# Editing an antibody Fv against a KTSC domain-containing protein

The target is a KTSC domain-containing protein from Bacillota.

Target sequence: MLPVSSTNLVAVGYDSSAQELTIEFNSGVYTYTGVPQFIYEELMSAPSMGSYHHQKIKKYPFRRGY

Starting Fv, numbered sequentially along each chain: VH: QVQLVQSGAEVKKPGSSVKVSCKASGGTSGNYYISWVRQAPGQGLEWMGWINISSGNTNYAQKFQGRVIITADESSNTAYMELNSLKSEDTAVYYCAKNATITINGIIFVLLFAFGIWGQGTMVTVSS VL: DIVLTQTPLSLPVSLGDQASISCRSSQSVLDSNGVSVLHWYLQKPGQSPKLLIYKNSNRFSGVPDRFSGSGSGTDFTLKISRVEAEDLGVYFCSQATALYRTTFGAGTKLELK

Folding the sequences together gives this model.
């Protein structure tokens, strides 16, 4: 059984100057704003990126796309 | 361009261990995961495990749990795969591979677990 | 772990033919799962594998547009519109799910008749 998370992370990009974290999921691309670099680094080092996203990233404001 | 250069071929006896190195050259940008994949002669690809270079976290395929140890030396951009208690069935080419990256509007995107760059392979022969 | 079943295991072709290779996954997830981590690799004789298609349908850098990937759910297809000699070799599909544990299909050998 695949995870019950609605999305798996496929790609991750981070723009440190804009503090924007862009995550590509199988369902689309989302850009989270006001994301400090340490959050990006924690995501990239997390044992489960999907769990980390659910717990820590979803709370940030976001837009669809790049 | 990032390249993965592996250590040379090895001939080992059953019951011994082998440690294969994989050095990333050409920088560390976007280098978050190194996976180890083996291929027995005439067979398909078999994933063994990965390491997150920055954290040292690992994940091992069930088949190799307890026999494989994957480590990394971040300062030298080198990952290592050690396989213990070797058997003749472990005769294979061992590859390291890293996540692919793409660039969109000047921003590097890490393609998680799409293996964009592969080492040249290390032949490990286990024979008595 | 997710089992990927490739068919056929051997695909004899003539140069210029269209080729189609199937990969079926053992677990189905709606559009939000599985499909996004399905990738295709080509291993030419004596070489390391090379990434062709990532996330089902995206061509990796330098991959000719005669290669295309499609599919959804559990059924995925790699197509080559006009086979060239450089396309011969073994094609593998792969998938990494949550926990990022990769599995590979057994391979499809594309070879001349």
């Amino acid at each position: 059984m695949l995870p019950v998370s609605s999305t798996n992370l496929v790609a991750v990009g981070y723009d440190s100057s804009a503090q924007e974290l862009t995550i590509e999921f199988n369902s689309g691309v989302y850009t989270y704003t006001g994301v400090p670099q340490f959050i990006y680094e924690e995501l990239m080092s997390a044992p489960s990126m999907g769990s980390y996203h659910h717990q820590k990233i979803k709370k940030y404001p976001f837009r669809r796309g790049y | 361009q990032v390249q993965l250069v592996q250590s040379g071929a090895e001939v080992k006896k059953p019951g011994s261990s082998v440690k294969v190195s994989c050095k990333a050259s050409g920088g560390t940008s976007g280098n978050y995961y190194i996976s180890w994949v083996r291929q027995a002669p005439g067979q398909g690809l078999e994933w063994m495990g990965w390491i997150n270079i920055s954290s040292g976290n690992t994940n091992y395929a069930q088949k190799f749990q307890g026999r494989v140890i994957i480590t990394a030396d971040e300062s030298s951009n080198t990952a290592y795969m050690e396989l213990n208690s070797l058997k003749s069935e472990d005769t294979a080419v061992y590859y390291c591979a890293k996540n692919a990256t793409i660039t969109i509007n000047g921003i590097i995107f890490v393609l998680l677990f799409a293996f964009g760059i592969w080492g040249q392979g290390t032949m490990v022969t286990v024979s008595s | 772990d997710i089992v990927l079943t490739q068919t056929p295991l051997s695909l004899p072709v003539s140069l210029g033919d269209q080729a189609s290779i199937s990969c079926r996954s053992s677990q189905s997830v709606l559009d939000s799962n599985g499909v996004s981590v399905l990738h295709w690799y080509l291993q030419k004789p004596g070489q390391s594998p090379k990434l062709l298609i990532y996330k089902n349908s995206n061509r990796f850098s330098g991959v000719p547009d005669r290669f295309s990937g499609s599919g959804s759910g559990t059924d995925f297809t790699l197509k080559i519109s006009r086979v060239e000699a450089e396309d011969l070799g073994v094609y593998f599909c792969s998938q990494a799910t949550a926990l990022y544990r990769t599995t590979f299909g057994a391979g499809t050998k594309l070879e001349l008749k």

All structures and outcomes here are computed predictions about the binding interface, not measurements.

## Design 1

Heavy I107->W is expected to hurt badly. In the starting design, this CDR-H3 isoleucine rests against target G13 and D15. With tryptophan, the complex has no reliable predicted arrangement, so new contacts cannot be read. The indole may be too bulky for a spot so near the target's backbone. The starting design stays.

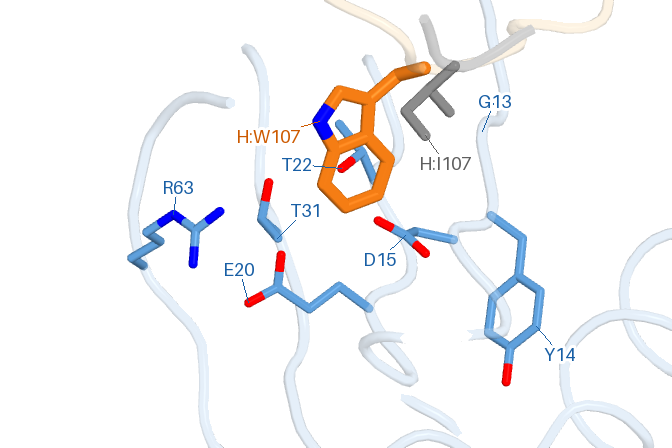
Heavy I107->W near target G13, Y14 and D15, with the old side chain gray, the new one orange and target residues blue. Dashes in these pictures mark polar contacts in a single prediction; the text counts only contacts that most of the models share.

## Design 2

Heavy Y33->F/I107->F is computed to be strongly unfavorable. In CDR-H1, heavy F33 still lies against target M49 without the hydroxyl. Heavy F107 keeps target D15 but loses G13. A second aromatic faring poorly at heavy 107 suggests a shape mismatch, although the other edit may contribute. Neither is kept.

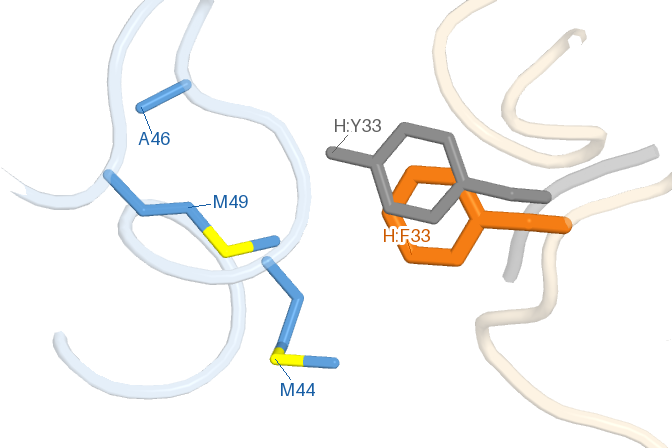
Heavy Y33->F with target M44, A46 and M49.

## Design 3

Light S32->Q/K55->M is expected to hurt. Light 32, in CDR-L1, makes no lasting target contact in either form. In CDR-L2, methionine preserves the lysine's packing against target V10 and E24 but, being neutral, gives up the salt bridge to E24. That is the likeliest cost, and the starting design remains.

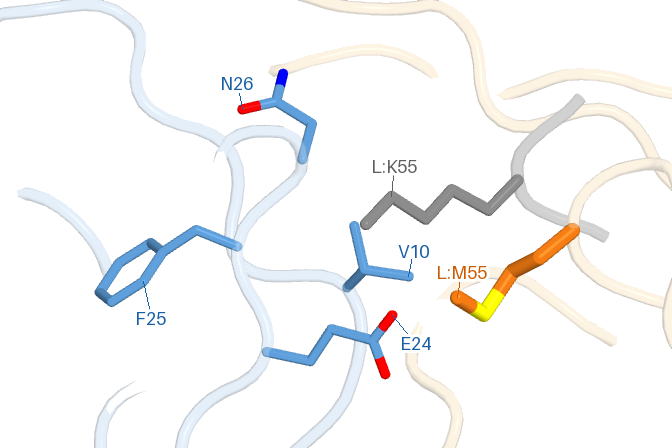
Light K55->M beside target V10 and E24.

## Design 4

Light V37->F is computed to be favorable. The CDR-L1 valine has no consistent contact with the target, whereas phenylalanine reaches target V10 and N26. The longer, flat side chain probably covers surface that valine leaves unused. This becomes the best design so far.

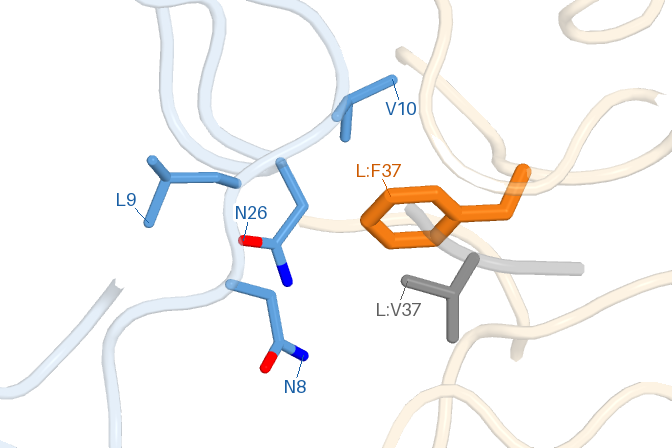
Light V37->F with target N8, L9, V10 and N26.

## Design 5

For heavy I107->A/L111->S, the computed effect is very unfavorable. Heavy I107 sits on target G13 and D15, while heavy L111, also in CDR-H3, only grazes target V10 and A11. The variant yields no dependable binding geometry. Removing so much hydrophobic bulk may weaken the loop's packing or shape, but the edits cannot be separated. Both are dropped.

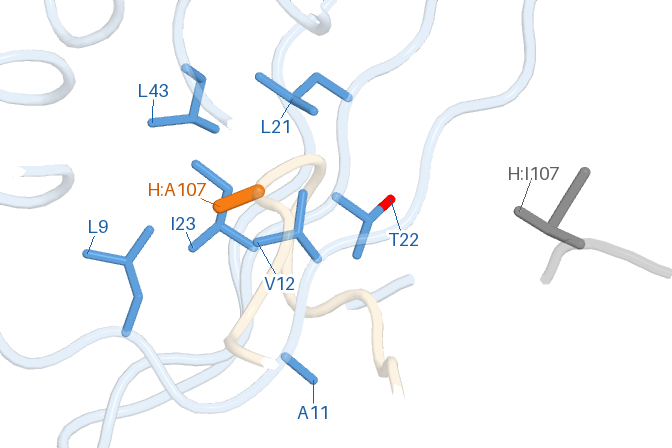
Heavy I107->A, with the variant laid onto the earlier design's pose and target A11, V12 and T22 among the residues drawn.

## Design 6

Heavy N57->T/I107->V is expected to help. In CDR-H2, heavy N57 touches target P47 but by now lacks the hydrogen bond to the target S45 backbone that it had at the start. Threonine keeps the P47 contact and restores that bond. Heavy V107 retains target G13 and D15 and adds Y14, perhaps because a compact, branched side chain lets the loop settle closer. Either edit could be responsible, and both enter the best design so far.

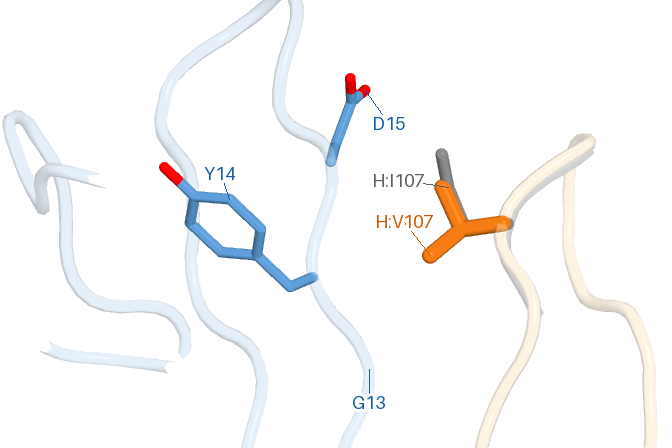
Heavy I107->V alongside target G13, Y14 and D15.

## Design 7

The pair heavy S55->G/L112->I is computed to be unfavorable. Heavy 55, in CDR-H2, only brushes target S45 before and after. In CDR-H3, heavy I112 keeps the backbone hydrogen bond with target V10 and the contact with M49, but loses leucine's packing against L9 and V10. Branching nearer the backbone seems to fit less well. Light N33 also loses a hydrogen bond to the target S27 backbone. The edits are set aside.

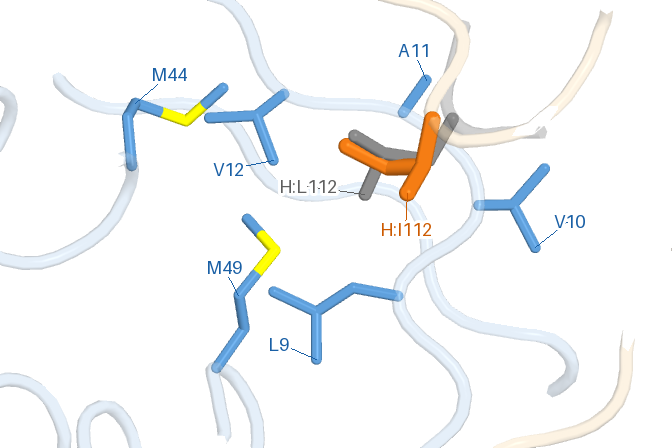
Heavy L112->I among target L9, V10 and M49.

## Design 8

Heavy L112->A with light Y100->F is expected to hurt severely. Heavy L112 nestles against target L9, V10 and M49, while light Y100, in CDR-L3, only skims target P47 and M49. After editing, the Fv cannot be placed on the target with confidence. Losing leucine's hydrophobic reach is a plausible cause, though the missing tyrosine hydroxyl may matter too. Design 6 remains the base.

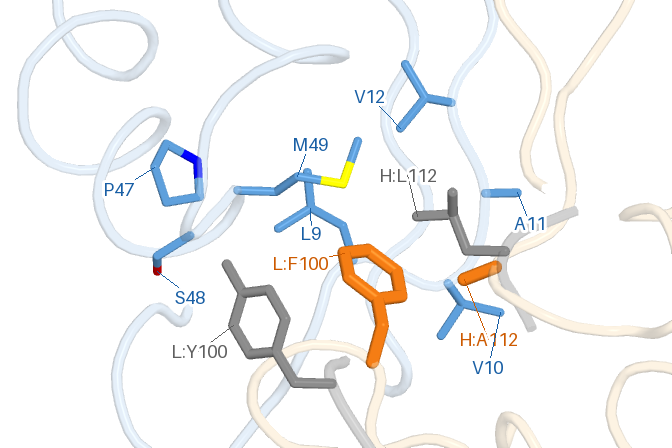
Heavy L112->A and light Y100->F with target L9, V10, P47 and M49.

## Design 9

Heavy I104->S/V110->L, both in CDR-H3, is computed to be highly unfavorable. Heavy S104 still touches target Y66, but offers its ring less nonpolar surface than isoleucine. Heavy L110 holds the backbone hydrogen bond with target V12 yet loses valine's contact with M44. Elsewhere, heavy V107 parts from target Y14, and light N33 loses its bond to target S27. The loop may be seated less snugly, and neither edit is retained.

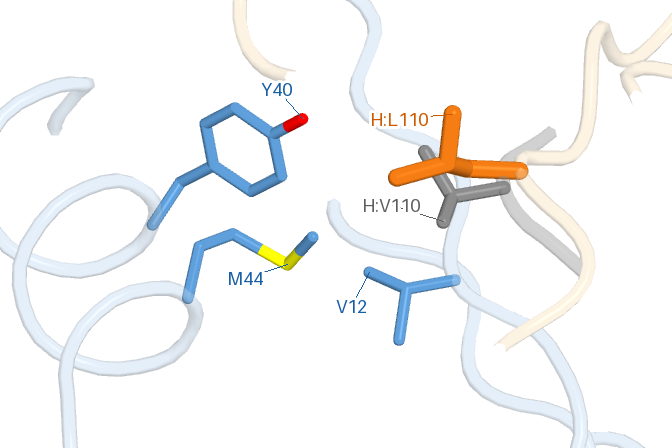
Heavy V110->L near target V12, Y40 and M44.

## Design 10

Heavy T57->Y with light K55->Y is expected to hurt considerably. Heavy Y57 stays against target P47 but loses the hydrogen bond to the S45 backbone. Light Y55 touches and hydrogen-bonds to target E24, giving up both the salt bridge and the V10 contact. The bond from light N33 to target S27 also goes. As in design 3, a neutral residue appears to be a poor substitute for lysine, though neither design tests that alone. Both edits are discarded.

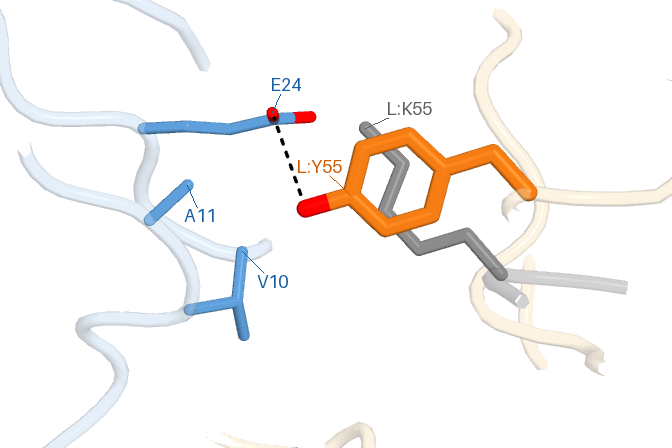
Light K55->Y with target V10, A11 and E24.

## Design 11

Light F37->W/A98->S is computed to be unfavorable. Light F37 now spans target N8, V10 and N26; tryptophan keeps V10 but trades the asparagines for E24. Light 98, in CDR-L3, only grazes target N8 either way. Light S32 gains a backbone hydrogen bond with target N26, but light D31 comes close to target E24, pairing like charges. The larger ring may shift CDR-L1 into this repulsion. The best design so far is unchanged.

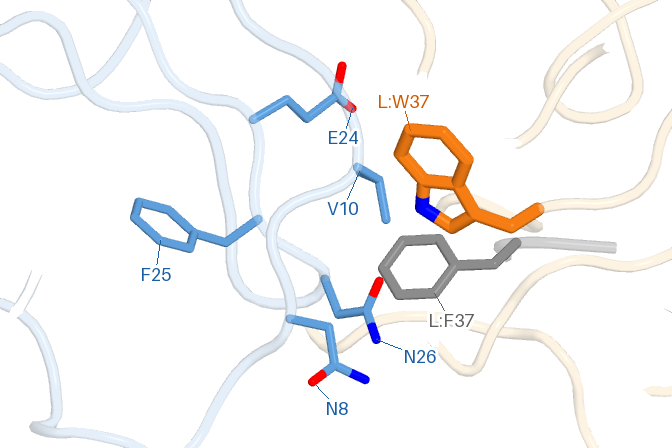
Light F37->W amid target N8, V10, E24 and N26.

## Design 12

Combining heavy L111->R and light Y100->A is expected to hurt. Heavy R111 exchanges slight contact with target V10 and A11 for a salt bridge to E24. Light A100 leaves target P47 and M49 and only brushes N8, while light N33 loses its bond to target S27. Since light K55 already pairs with target E24, another positive charge may add too little to offset the lost hydrophobic side chains. The pair is not carried forward.

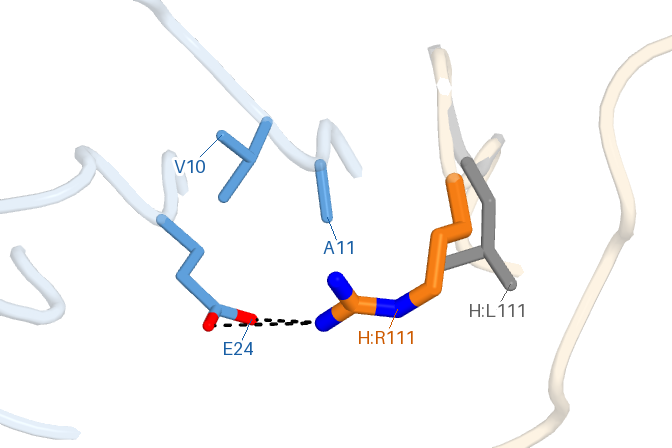
Heavy L111->R with target V10, A11 and E24.

## Design 13

With heavy Y32->I/V110->Y, the computed change is unfavorable. In CDR-H1, heavy I32 preserves tyrosine's contact with target M44. Heavy Y110, like leucine earlier, keeps the backbone bond with target V12 but loses M44. Heavy L112 also loses target M49, although light Y100 gains target N8. Both larger replacements suggest that valine's size suits heavy 110, though neither is tested alone. Design 6 still stands.

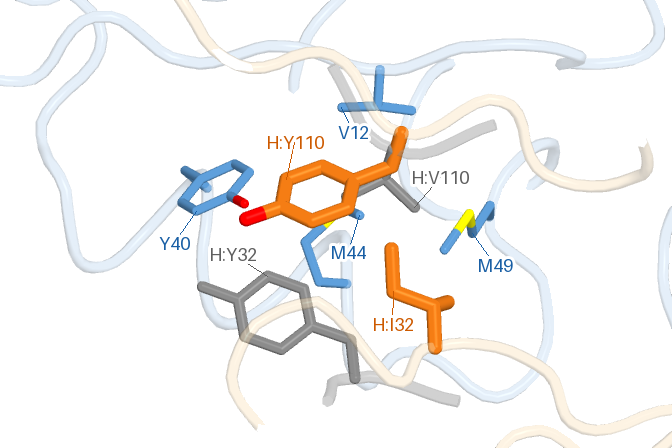
Heavy V110->Y and Y32->I around target V12, Y40, M44 and M49.

## Design 14

Heavy S54->R with light G34->V is expected to help. In CDR-H2, the long arginine turns a glancing contact with target S45 into packing, with no salt bridge seen. Light 34 has no stable target contact as either residue, but its CDR-L1 neighbors change partners. Light N33 moves its hydrogen bond from the backbone of target S27 to that of N26 and lies against N26, which light D31 leaves. Light S36 gains target V10. Replacing a flexible glycine may reshape the loop, but the credit cannot be divided. This is now the best design so far.

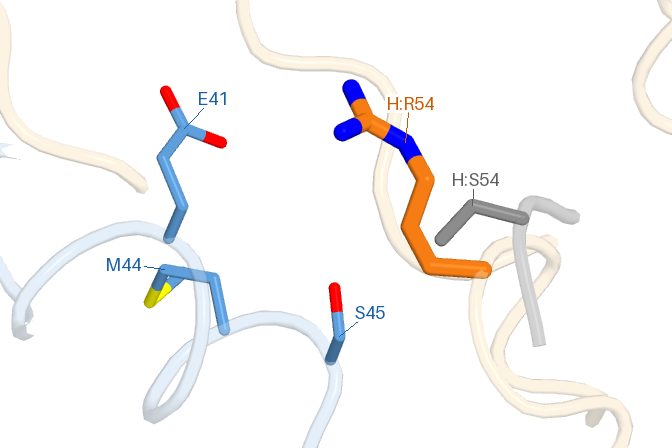
Heavy S54->R near target E41, M44 and S45, with the old binder laid onto the new pose.

## Design 15

Light S32->E is computed to be roughly neutral. Neither side chain engages the target consistently. Light N33 loses its bond and packing with target N26, and light S36 loses target V10, so the contacts do not explain the unchanged outcome. The edit is not adopted.

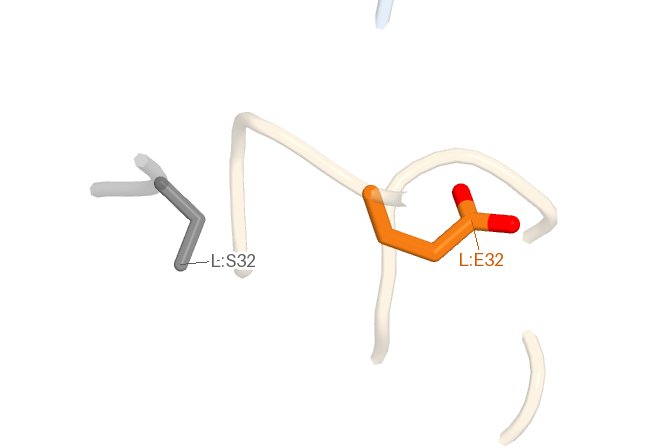
Light S32->E, with the old binder laid onto the new pose and no target residue close enough to be drawn.

## What the target wants from a binder

Design 14 is the best overall, carrying heavy S54->R/N57->T/I107->V and light G34->V/V37->F. It is computed to be far more favorable than the start, with a confidently predicted interface.

Final sequence: VH: QVQLVQSGAEVKKPGSSVKVSCKASGGTSGNYYISWVRQAPGQGLEWMGWINIRSGTTNYAQKFQGRVIITADESSNTAYMELNSLKSEDTAVYYCAKNATITINGVIFVLLFAFGIWGQGTMVTVSS VL: DIVLTQTPLSLPVSLGDQASISCRSSQSVLDSNVVSFLHWYLQKPGQSPKLLIYKNSNRFSGVPDRFSGSGSGTDFTLKISRVEAEDLGVYFCSQATALYRTTFGAGTKLELK

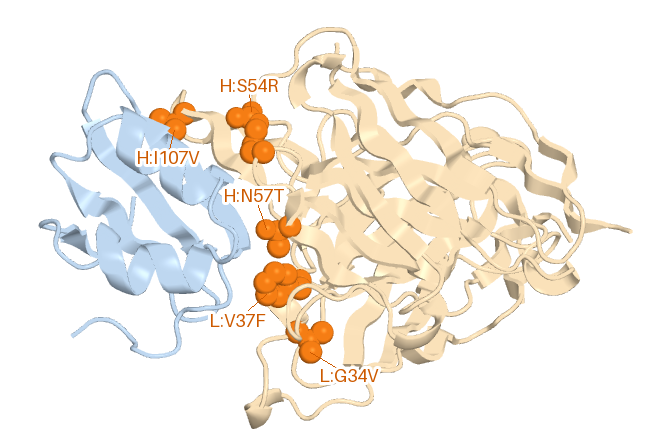
The final complex, with the target pale blue, the binder pale orange and side chains that differ from the start as orange spheres.

The predictions favor a hydrophobic CDR-H3 lying along the target strand from V10 to D15, with heavy V110 and L112 bonded backbone to backbone with target V12 and V10. Fit appears to matter more than bulk: valine at heavy 107 and 110, and leucine at heavy 112 to cover target L9, V10 and M49. Heavy F109, never varied, covers target V12, G13, T22 and Y66, and heavy I104 also meets Y66.

Around target M44 to M49, heavy Y32 and Y33 lie against the methionines, and heavy N52 bonds to the M44 backbone. The long heavy R54 reaches target S45, while the small heavy T57 rests on target P47, its bond to S45 absent from the final model.

On the light chain, the predictions favor positively charged K55 opposite target E24 and a phenylalanine at 37 over target N8 and V10. Light N33 bonds to the target N26 backbone, light T97 to target N8, and light Y100 to the backbone of target T7 and L9.

The predictions argue against aromatics or alanine at heavy 107, larger residues at heavy 110, replacing heavy L112 or light Y100, neutralizing light K55, and enlarging light F37 or bringing an acidic residue near target E24. Most of these cautions rest on paired edits, and only the cost of heavy I107->W and the benefit of light V37->F are shown in isolation.